Side-chain substitutions in an antibody Fv against RimM

The target is the PRC barrel domain of ribosome maturation factor RimM from Blochmanniella floridana: KDEYYWKDIIGCKIMTINGKCLGRVISIIDTKAHDILVVRSEEYGFTKYVDCLIPFILKKIIKDVDLIKNIVVVDWEIYK

The starting Fv, with heavy (HC) and light (LC) chains each numbered sequentially: VH: QVQLVQSGAEVKKPGASVKVSCKAFGYTFTNYLTHWVRQAPGQGLEWVGWIEVEFDIANYAQKFQGRVTMTRDTSISTAYMELSRLRSDDTAVYYCARSTYYRLPFDIWGQGTMVTVSS VL: DIQMTQSPSSVSASVGDRVTIACRASESIEDQLNWYQQRPGKAPQLLIYAADYLESGVPSRFSGSGSGTDFTLTINSLQPEDFATYYCQQGPPASITFGGGTKLEIK

Predicted structure:
Amino acid sequence: KDEYYWKDIIGCKIMTINGKCLGRVISIIDTKAHDILVVRSEEYGFTKYVDCLIPFILKKIIKDVDLIKNIVVVDWEIYK
Amino acid sequence: QVQLVQSGAEVKKPGASVKVSCKAFGYTFTNYLTHWVRQAPGQGLEWVGWIEVEFDIANYAQKFQGRVTMTRDTSISTAYMELSRLRSDDTAVYYCARSTYYRLPFDIWGQGTMVTVSS
Amino acid sequence: DIQMTQSPSSVSASVGDRVTIACRASESIEDQLNWYQQRPGKAPQLLIYAADYLESGVPSRFSGSGSGTDFTLTINSLQPEDFATYYCQQGPPASITFGGGTKLEIK
């Protein structure tokens, strides 16, 4: 089974399966079902941040975790 | 029209449980978080928790851990909040509200459900 | 948990006045603050998100500002329908916190 320490996931860049960068993991919400990544990106321009929740569900949402490159690949889409 | 419609008022005795429903209309229920917020008479707003609807992942305020359960039935676009071991200070209007996954603005609110706990 | 402190707890003002309501976070929340209006007997309604973005349909006399820990809601040219209680809400996702509210009374 794949197990990851939160300290190793925090700071990772989140990339979509289509190559889009969603930002970096700034914290993790511990729930009894699945952990939730809090992913921060800068809005277009440099004065605002957007924090987004992404469920940490291996295989369904989390497609790859590369701790050497500090990249997590997700099947996820953020809109608004 | 986008809206949230909640179940009717409830009167309960201390020690009982209450389950409030919140039905979503006019939007894809699984694309949003659903939150529960309560307001005791004459008091401010207090967040109870959210449910991530698509994957059934609930996150509760510390104060309610162990007493609240949030669930949903996606086939009827309905969220539920159940609060157990009720006491008089649980008397409040309970609102459901939705948000996107980011910044968490509550842009649509239900009409509220009054829950009265009295001996 | 982040504490949100609103001031003043109540304010009386006349139609046409400019009113400013403050909200302070116990630690930096960047620009992730939302504002709500709640009229008596009604559910809250979103006014402003991300500190200064006006929600669709909200009159332009409402504006928000601030970042970090100090935020303000300003109502220019107060109208009779603005009689309400106003709440700020911290937006980061782990635990949601509302300010204690500011009751705006119109004379």

Nothing here is measured; all structures and outcomes are computed predictions.

In round one, HC Tyr101Gly is predicted to be unfavorable. The tyrosine, in CDR-H3, makes a backbone hydrogen bond with target Leu53 and rests against Leu53 and Trp76. The variant cannot be placed reliably, but glycine presumably gives up that packing and loosens the loop.

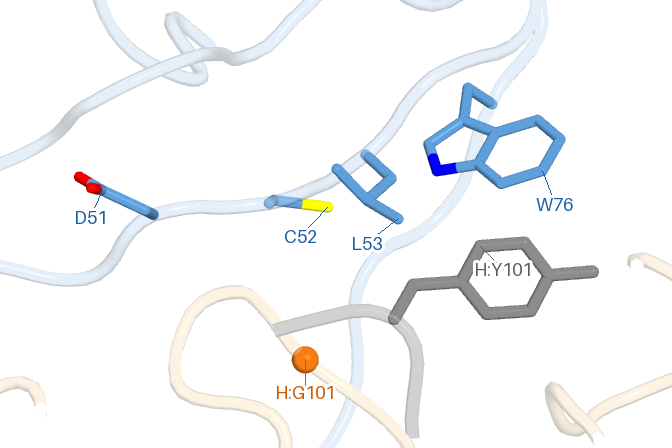
HC Tyr101Gly, overlaid on the earlier pose, with the old side chain gray, the new orange, and target residues including Leu53 and Trp76 blue. Here and below, any dashes link polar atoms that lie close in one sampled model; the text counts only contacts that most of the models share.

With LC Gln32Leu and LC Tyr53Asn, the Fv is expected to associate less readily than the start. Gln32 in CDR-L1 hydrogen-bonds to target Asp51, while Tyr53 in CDR-L2 only grazes target Lys48. Leucine's side chain cannot make that bond, but the new geometry is uncertain and neither substitution is isolated.

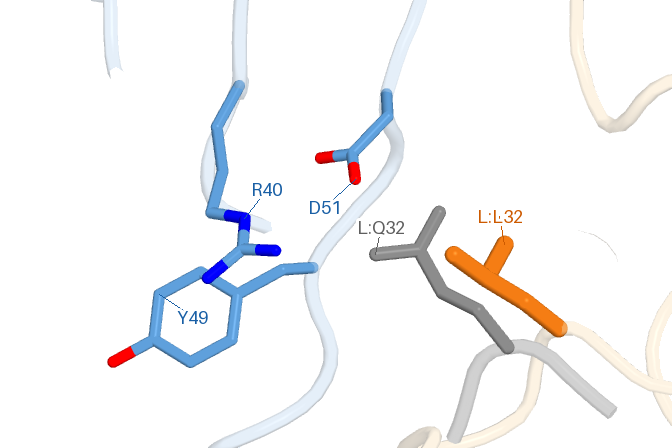
LC Gln32Leu beside target Arg40, Tyr49 and Asp51.

Next is LC Glu30Ile, which reads as a probable gain in modelled affinity. This CDR-L1 position surrenders a salt bridge to target Arg40 and stays against target Tyr49. A nonpolar neighbor may suit that ring well enough to outweigh the lost charge pair. This becomes the best design so far.

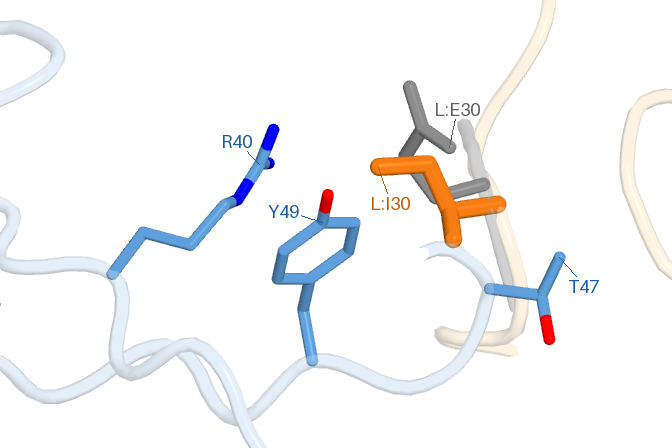
LC Glu30Ile with target Arg40, Thr47 and Tyr49.

The variant adding HC Asn31Trp and HC Trp50Tyr loses much predicted affinity. Asn31 in CDR-H1 hardly reaches target Lys80, whereas Trp50 in CDR-H2 covers target Ile36 and Leu53. No dependable structure emerges; reduced hydrophobic cover or added bulk in CDR-H1 could be responsible.

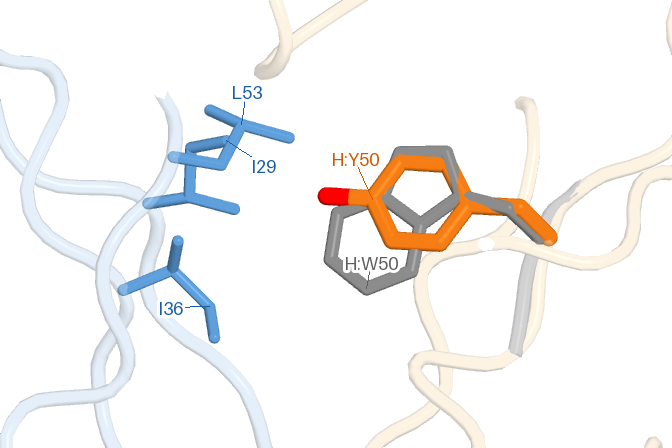
HC Trp50Tyr, overlaid on the earlier pose, near target Ile29, Ile36 and Leu53.

In round five, HC Leu104Met is computed to be strongly unfavorable. This CDR-H3 leucine also lies against target Leu53. The methionine's placement is unresolved, but the site may prefer a compact, branched side chain to a longer, flexible one.

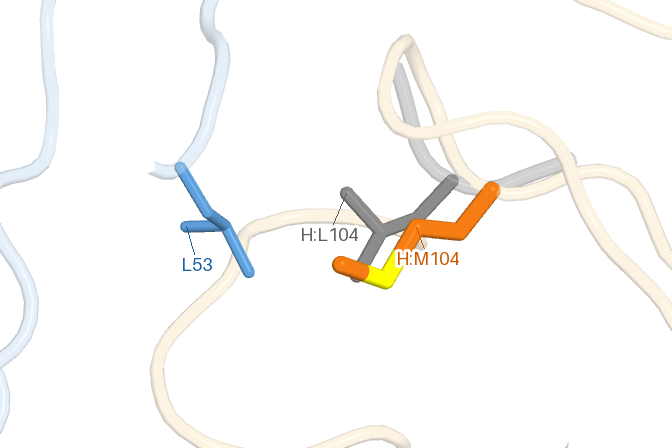
HC Leu104Met next to target Leu53.

With HC Arg103Val and LC Asp52Ser, the Fv is predicted to associate far less readily than the best design so far. Arg103 in CDR-H3 contacts target Val50 and pairs its backbone with target Asp51; Asp52 in CDR-L2 forms a salt bridge with target Lys48. Valine has less reach and serine has no charge, so either could matter, and the model offers no trustworthy arrangement to inspect.

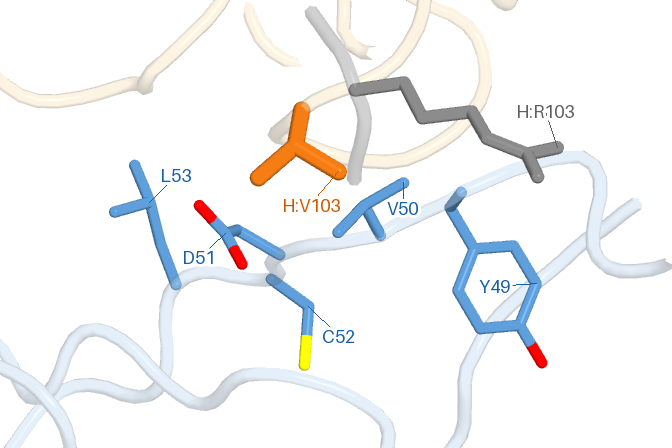
HC Arg103Val along target Tyr49 through Leu53.

The reading for HC Glu52Ala with HC Phe55Tyr is a large gain in predicted affinity. Both sit in CDR-H2. Glu52 touches target Pro55, while alanine makes no lasting contact. Tyrosine keeps phenylalanine's packing against target Pro55, Ile57, Lys60 and Ile61, and adds contact with Trp76 and a hydrogen bond to Lys80. That extra reach plausibly helps, but so might removing the glutamate's charge. Both substitutions are carried forward.

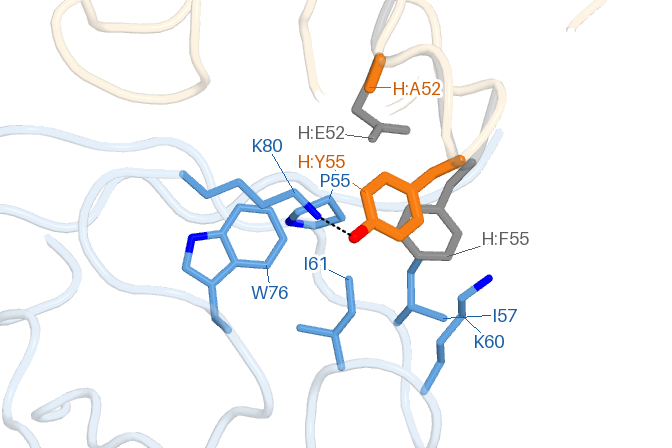
HC Phe55Tyr and HC Glu52Ala with target Pro55, Ile57, Lys60, Ile61, Trp76 and Lys80.

The HC Tyr101Asp variant loses a great deal of modelled affinity. By now the tyrosine has backbone hydrogen bonds with target Leu53 and Lys80 and lies against both, as well as Trp76. The variant's binding geometry is unclear, but a short, charged side chain seems a poor replacement for a ring on this largely nonpolar surface.

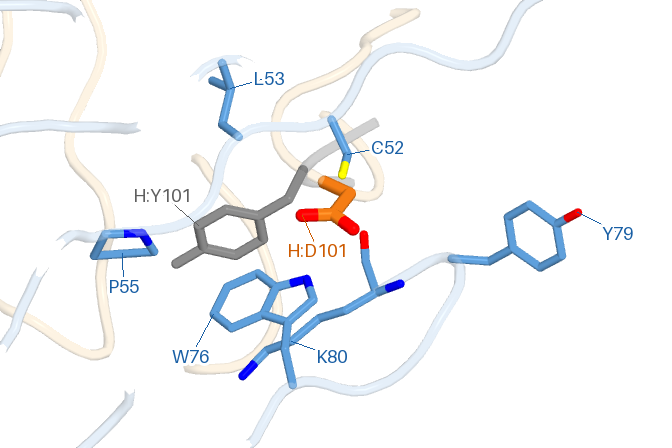
HC Tyr101Asp, overlaid on the earlier pose, near target Leu53, Trp76 and Lys80.

In round nine, HC Leu33Phe with LC Asp31Met is predicted to be very unfavorable. Leu33 in CDR-H1 just brushes target Leu53. Asp31 in CDR-L1 forms a salt bridge with target Lys48 and a hydrogen bond to the target's Tyr49 backbone. Crowding by phenylalanine and loss of these polar contacts are both possible causes, with no settled structure to separate them.

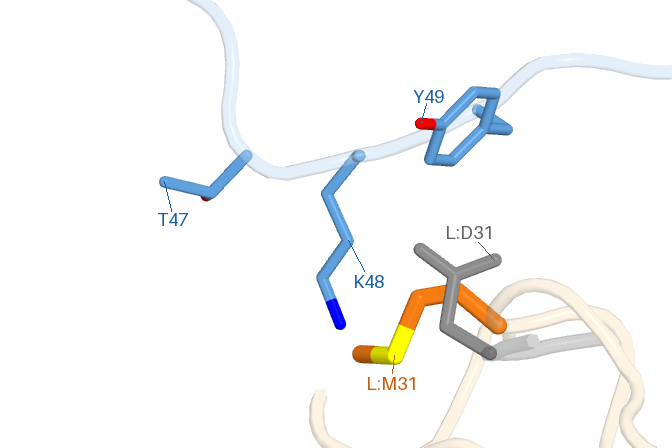
LC Asp31Met, overlaid on the earlier pose, near target Thr47, Lys48 and Tyr49.

With LC Pro93Ala, the Fv is expected to associate more readily, and the substitution is kept. The CDR-L3 proline leans on target Val38, while alanine only skims target Ile29. These contacts do not explain the gain; releasing proline's backbone constraint is one possibility.

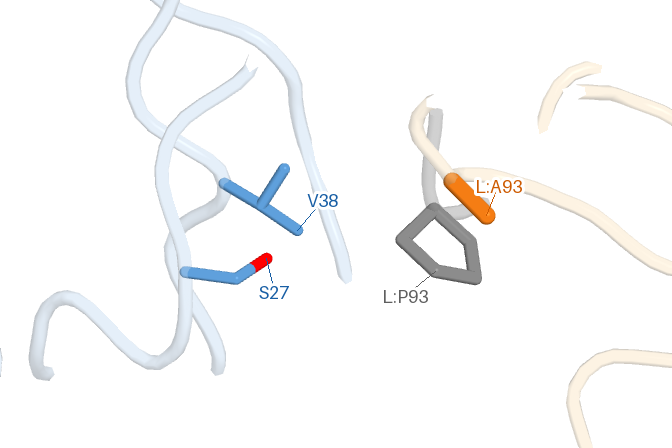
LC Pro93Ala with target Ser27 and Val38.

HC Tyr101Asn with LC Tyr53Asp reads as a large loss in computed affinity. Tyr101 now also covers target Pro55, and Tyr53 hydrogen-bonds to target Glu43 while resting on target Lys48. Neither replacement is positioned with confidence. Losing the Tyr101 ring fits the earlier rounds, although an aspartate near target Glu43 could also be repelled.

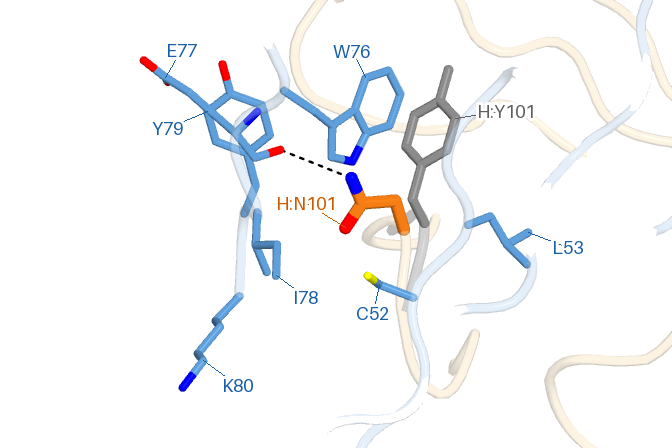
HC Tyr101Asn among target Leu53, Trp76 and Lys80.

The LC Pro92Asp variant loses predicted affinity. This CDR-L3 proline sits against target Asp51 and Leu53, whereas aspartate holds no steady contact, perhaps because like charges repel. LC Gln32 and Ala93 gain contacts, but HC Leu104 leaves target Leu53, and HC Arg103 and LC Asp31 lose their hydrogen bonds to the target's Tyr49 backbone.

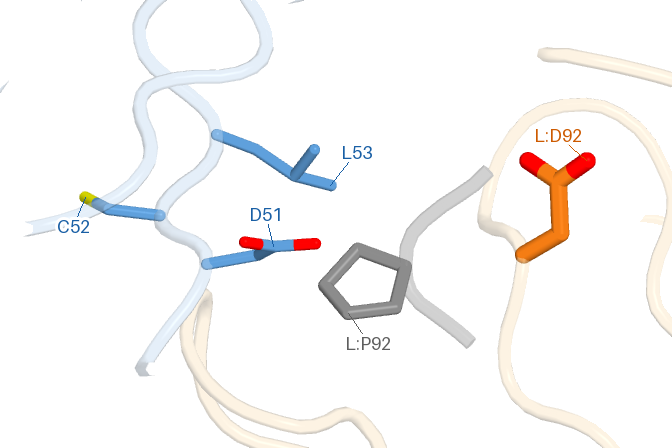
LC Pro92Asp beside target Asp51, Cys52 and Leu53.

In round thirteen, HC Tyr55Ser is modelled as strongly unfavorable. Serine still touches target Pro55 but no longer reaches Ile57, Lys60, Ile61 or Trp76. HC Ile57 picks up contact with target Ile57, apparently too little to replace the ring.

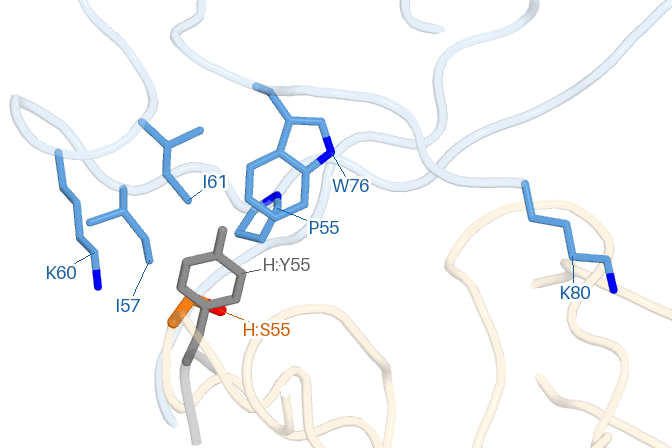
HC Tyr55Ser with target Pro55, Ile57, Lys60, Ile61 and Trp76.

With HC Tyr102Phe and LC Asp52Glu, the Fv is predicted to associate less readily. In CDR-H3, phenylalanine retains target Val50 and Tyr79 but trades Cys52 and Lys80 for Ile78. Glutamate, despite its matching charge, loses aspartate's salt bridge to target Lys48. Either conservative substitution could carry the cost.

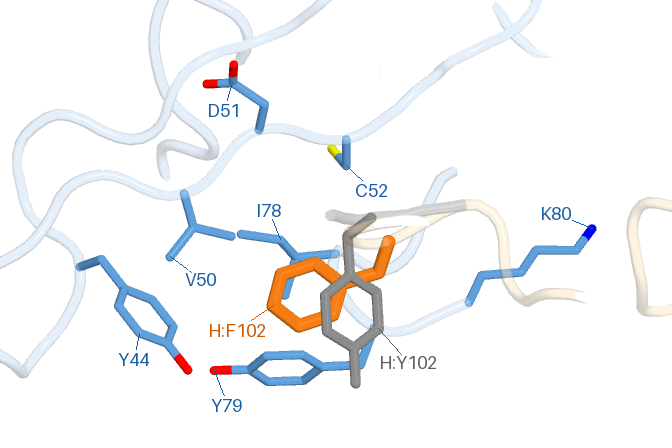
HC Tyr102Phe near target Val50, Cys52, Ile78, Tyr79 and Lys80.

LC Asp31Glu probably makes no real difference to modelled affinity and is not kept. Glutamate stays against target Lys48 but drops the salt bridge and the hydrogen bond to the target's Tyr49 backbone. HC Arg103 also releases that backbone while gaining contact with target Val50. These particular polar contacts may therefore be dispensable.

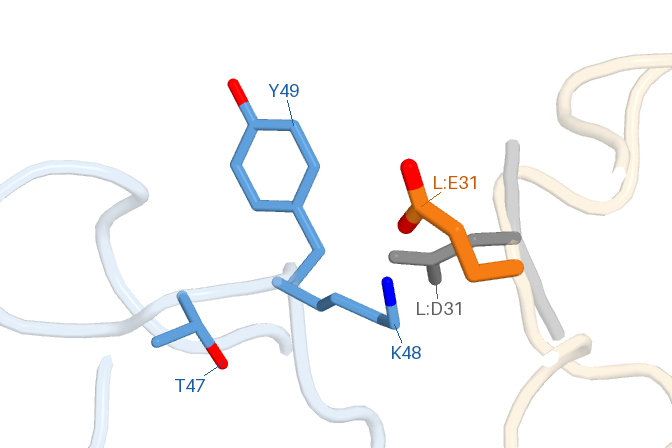
LC Asp31Glu beside target Thr47, Lys48 and Tyr49.

The best design overall carries HC Glu52Ala, HC Phe55Tyr, LC Glu30Ile and LC Pro93Ala. It ranks far above the start and has a confidently predicted interface: VH: QVQLVQSGAEVKKPGASVKVSCKAFGYTFTNYLTHWVRQAPGQGLEWVGWIAVEYDIANYAQKFQGRVTMTRDTSISTAYMELSRLRSDDTAVYYCARSTYYRLPFDIWGQGTMVTVSS VL: DIQMTQSPSSVSASVGDRVTIACRASESIIDQLNWYQQRPGKAPQLLIYAADYLESGVPSRFSGSGSGTDFTLTINSLQPEDFATYYCQQGPAASITFGGGTKLEIK

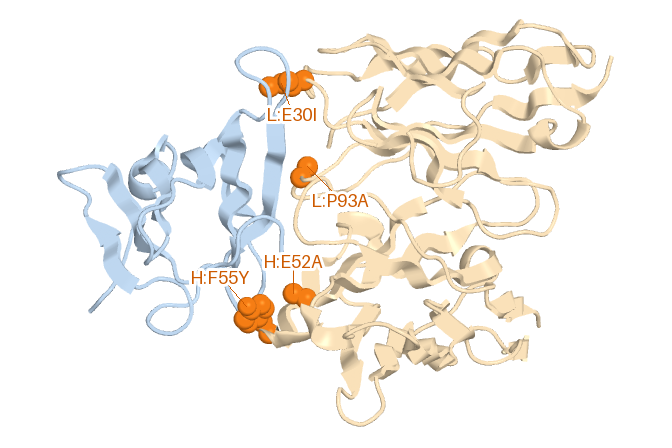
The final complex, with the target pale blue, the Fv pale orange, and side chains that differ from the start as orange spheres.

Against this target, the predictions favor aromatic rings at HC 55 and 101, covering the surface around target Pro55 and Trp76, with CDR-H3 backbone paired to target Asp51 and Leu53. They favor surrounding that Leu53 with HC Leu104 and LC Pro92, placing nonpolar isoleucine at LC 30 against target Tyr49, and using alanine at LC 93.

Evidence from paired substitutions is less direct, but supports keeping HC Trp50, Ala52, Tyr102 and Arg103, along with LC Gln32, Asp52 and Tyr53 as polar partners for target Asp51, Lys48 and Glu43, respectively. LC 31 accepts either acidic residue. The predictions disfavor small residues in place of the central rings, methionine at HC 104, and a negative charge at LC 92 beside target Asp51.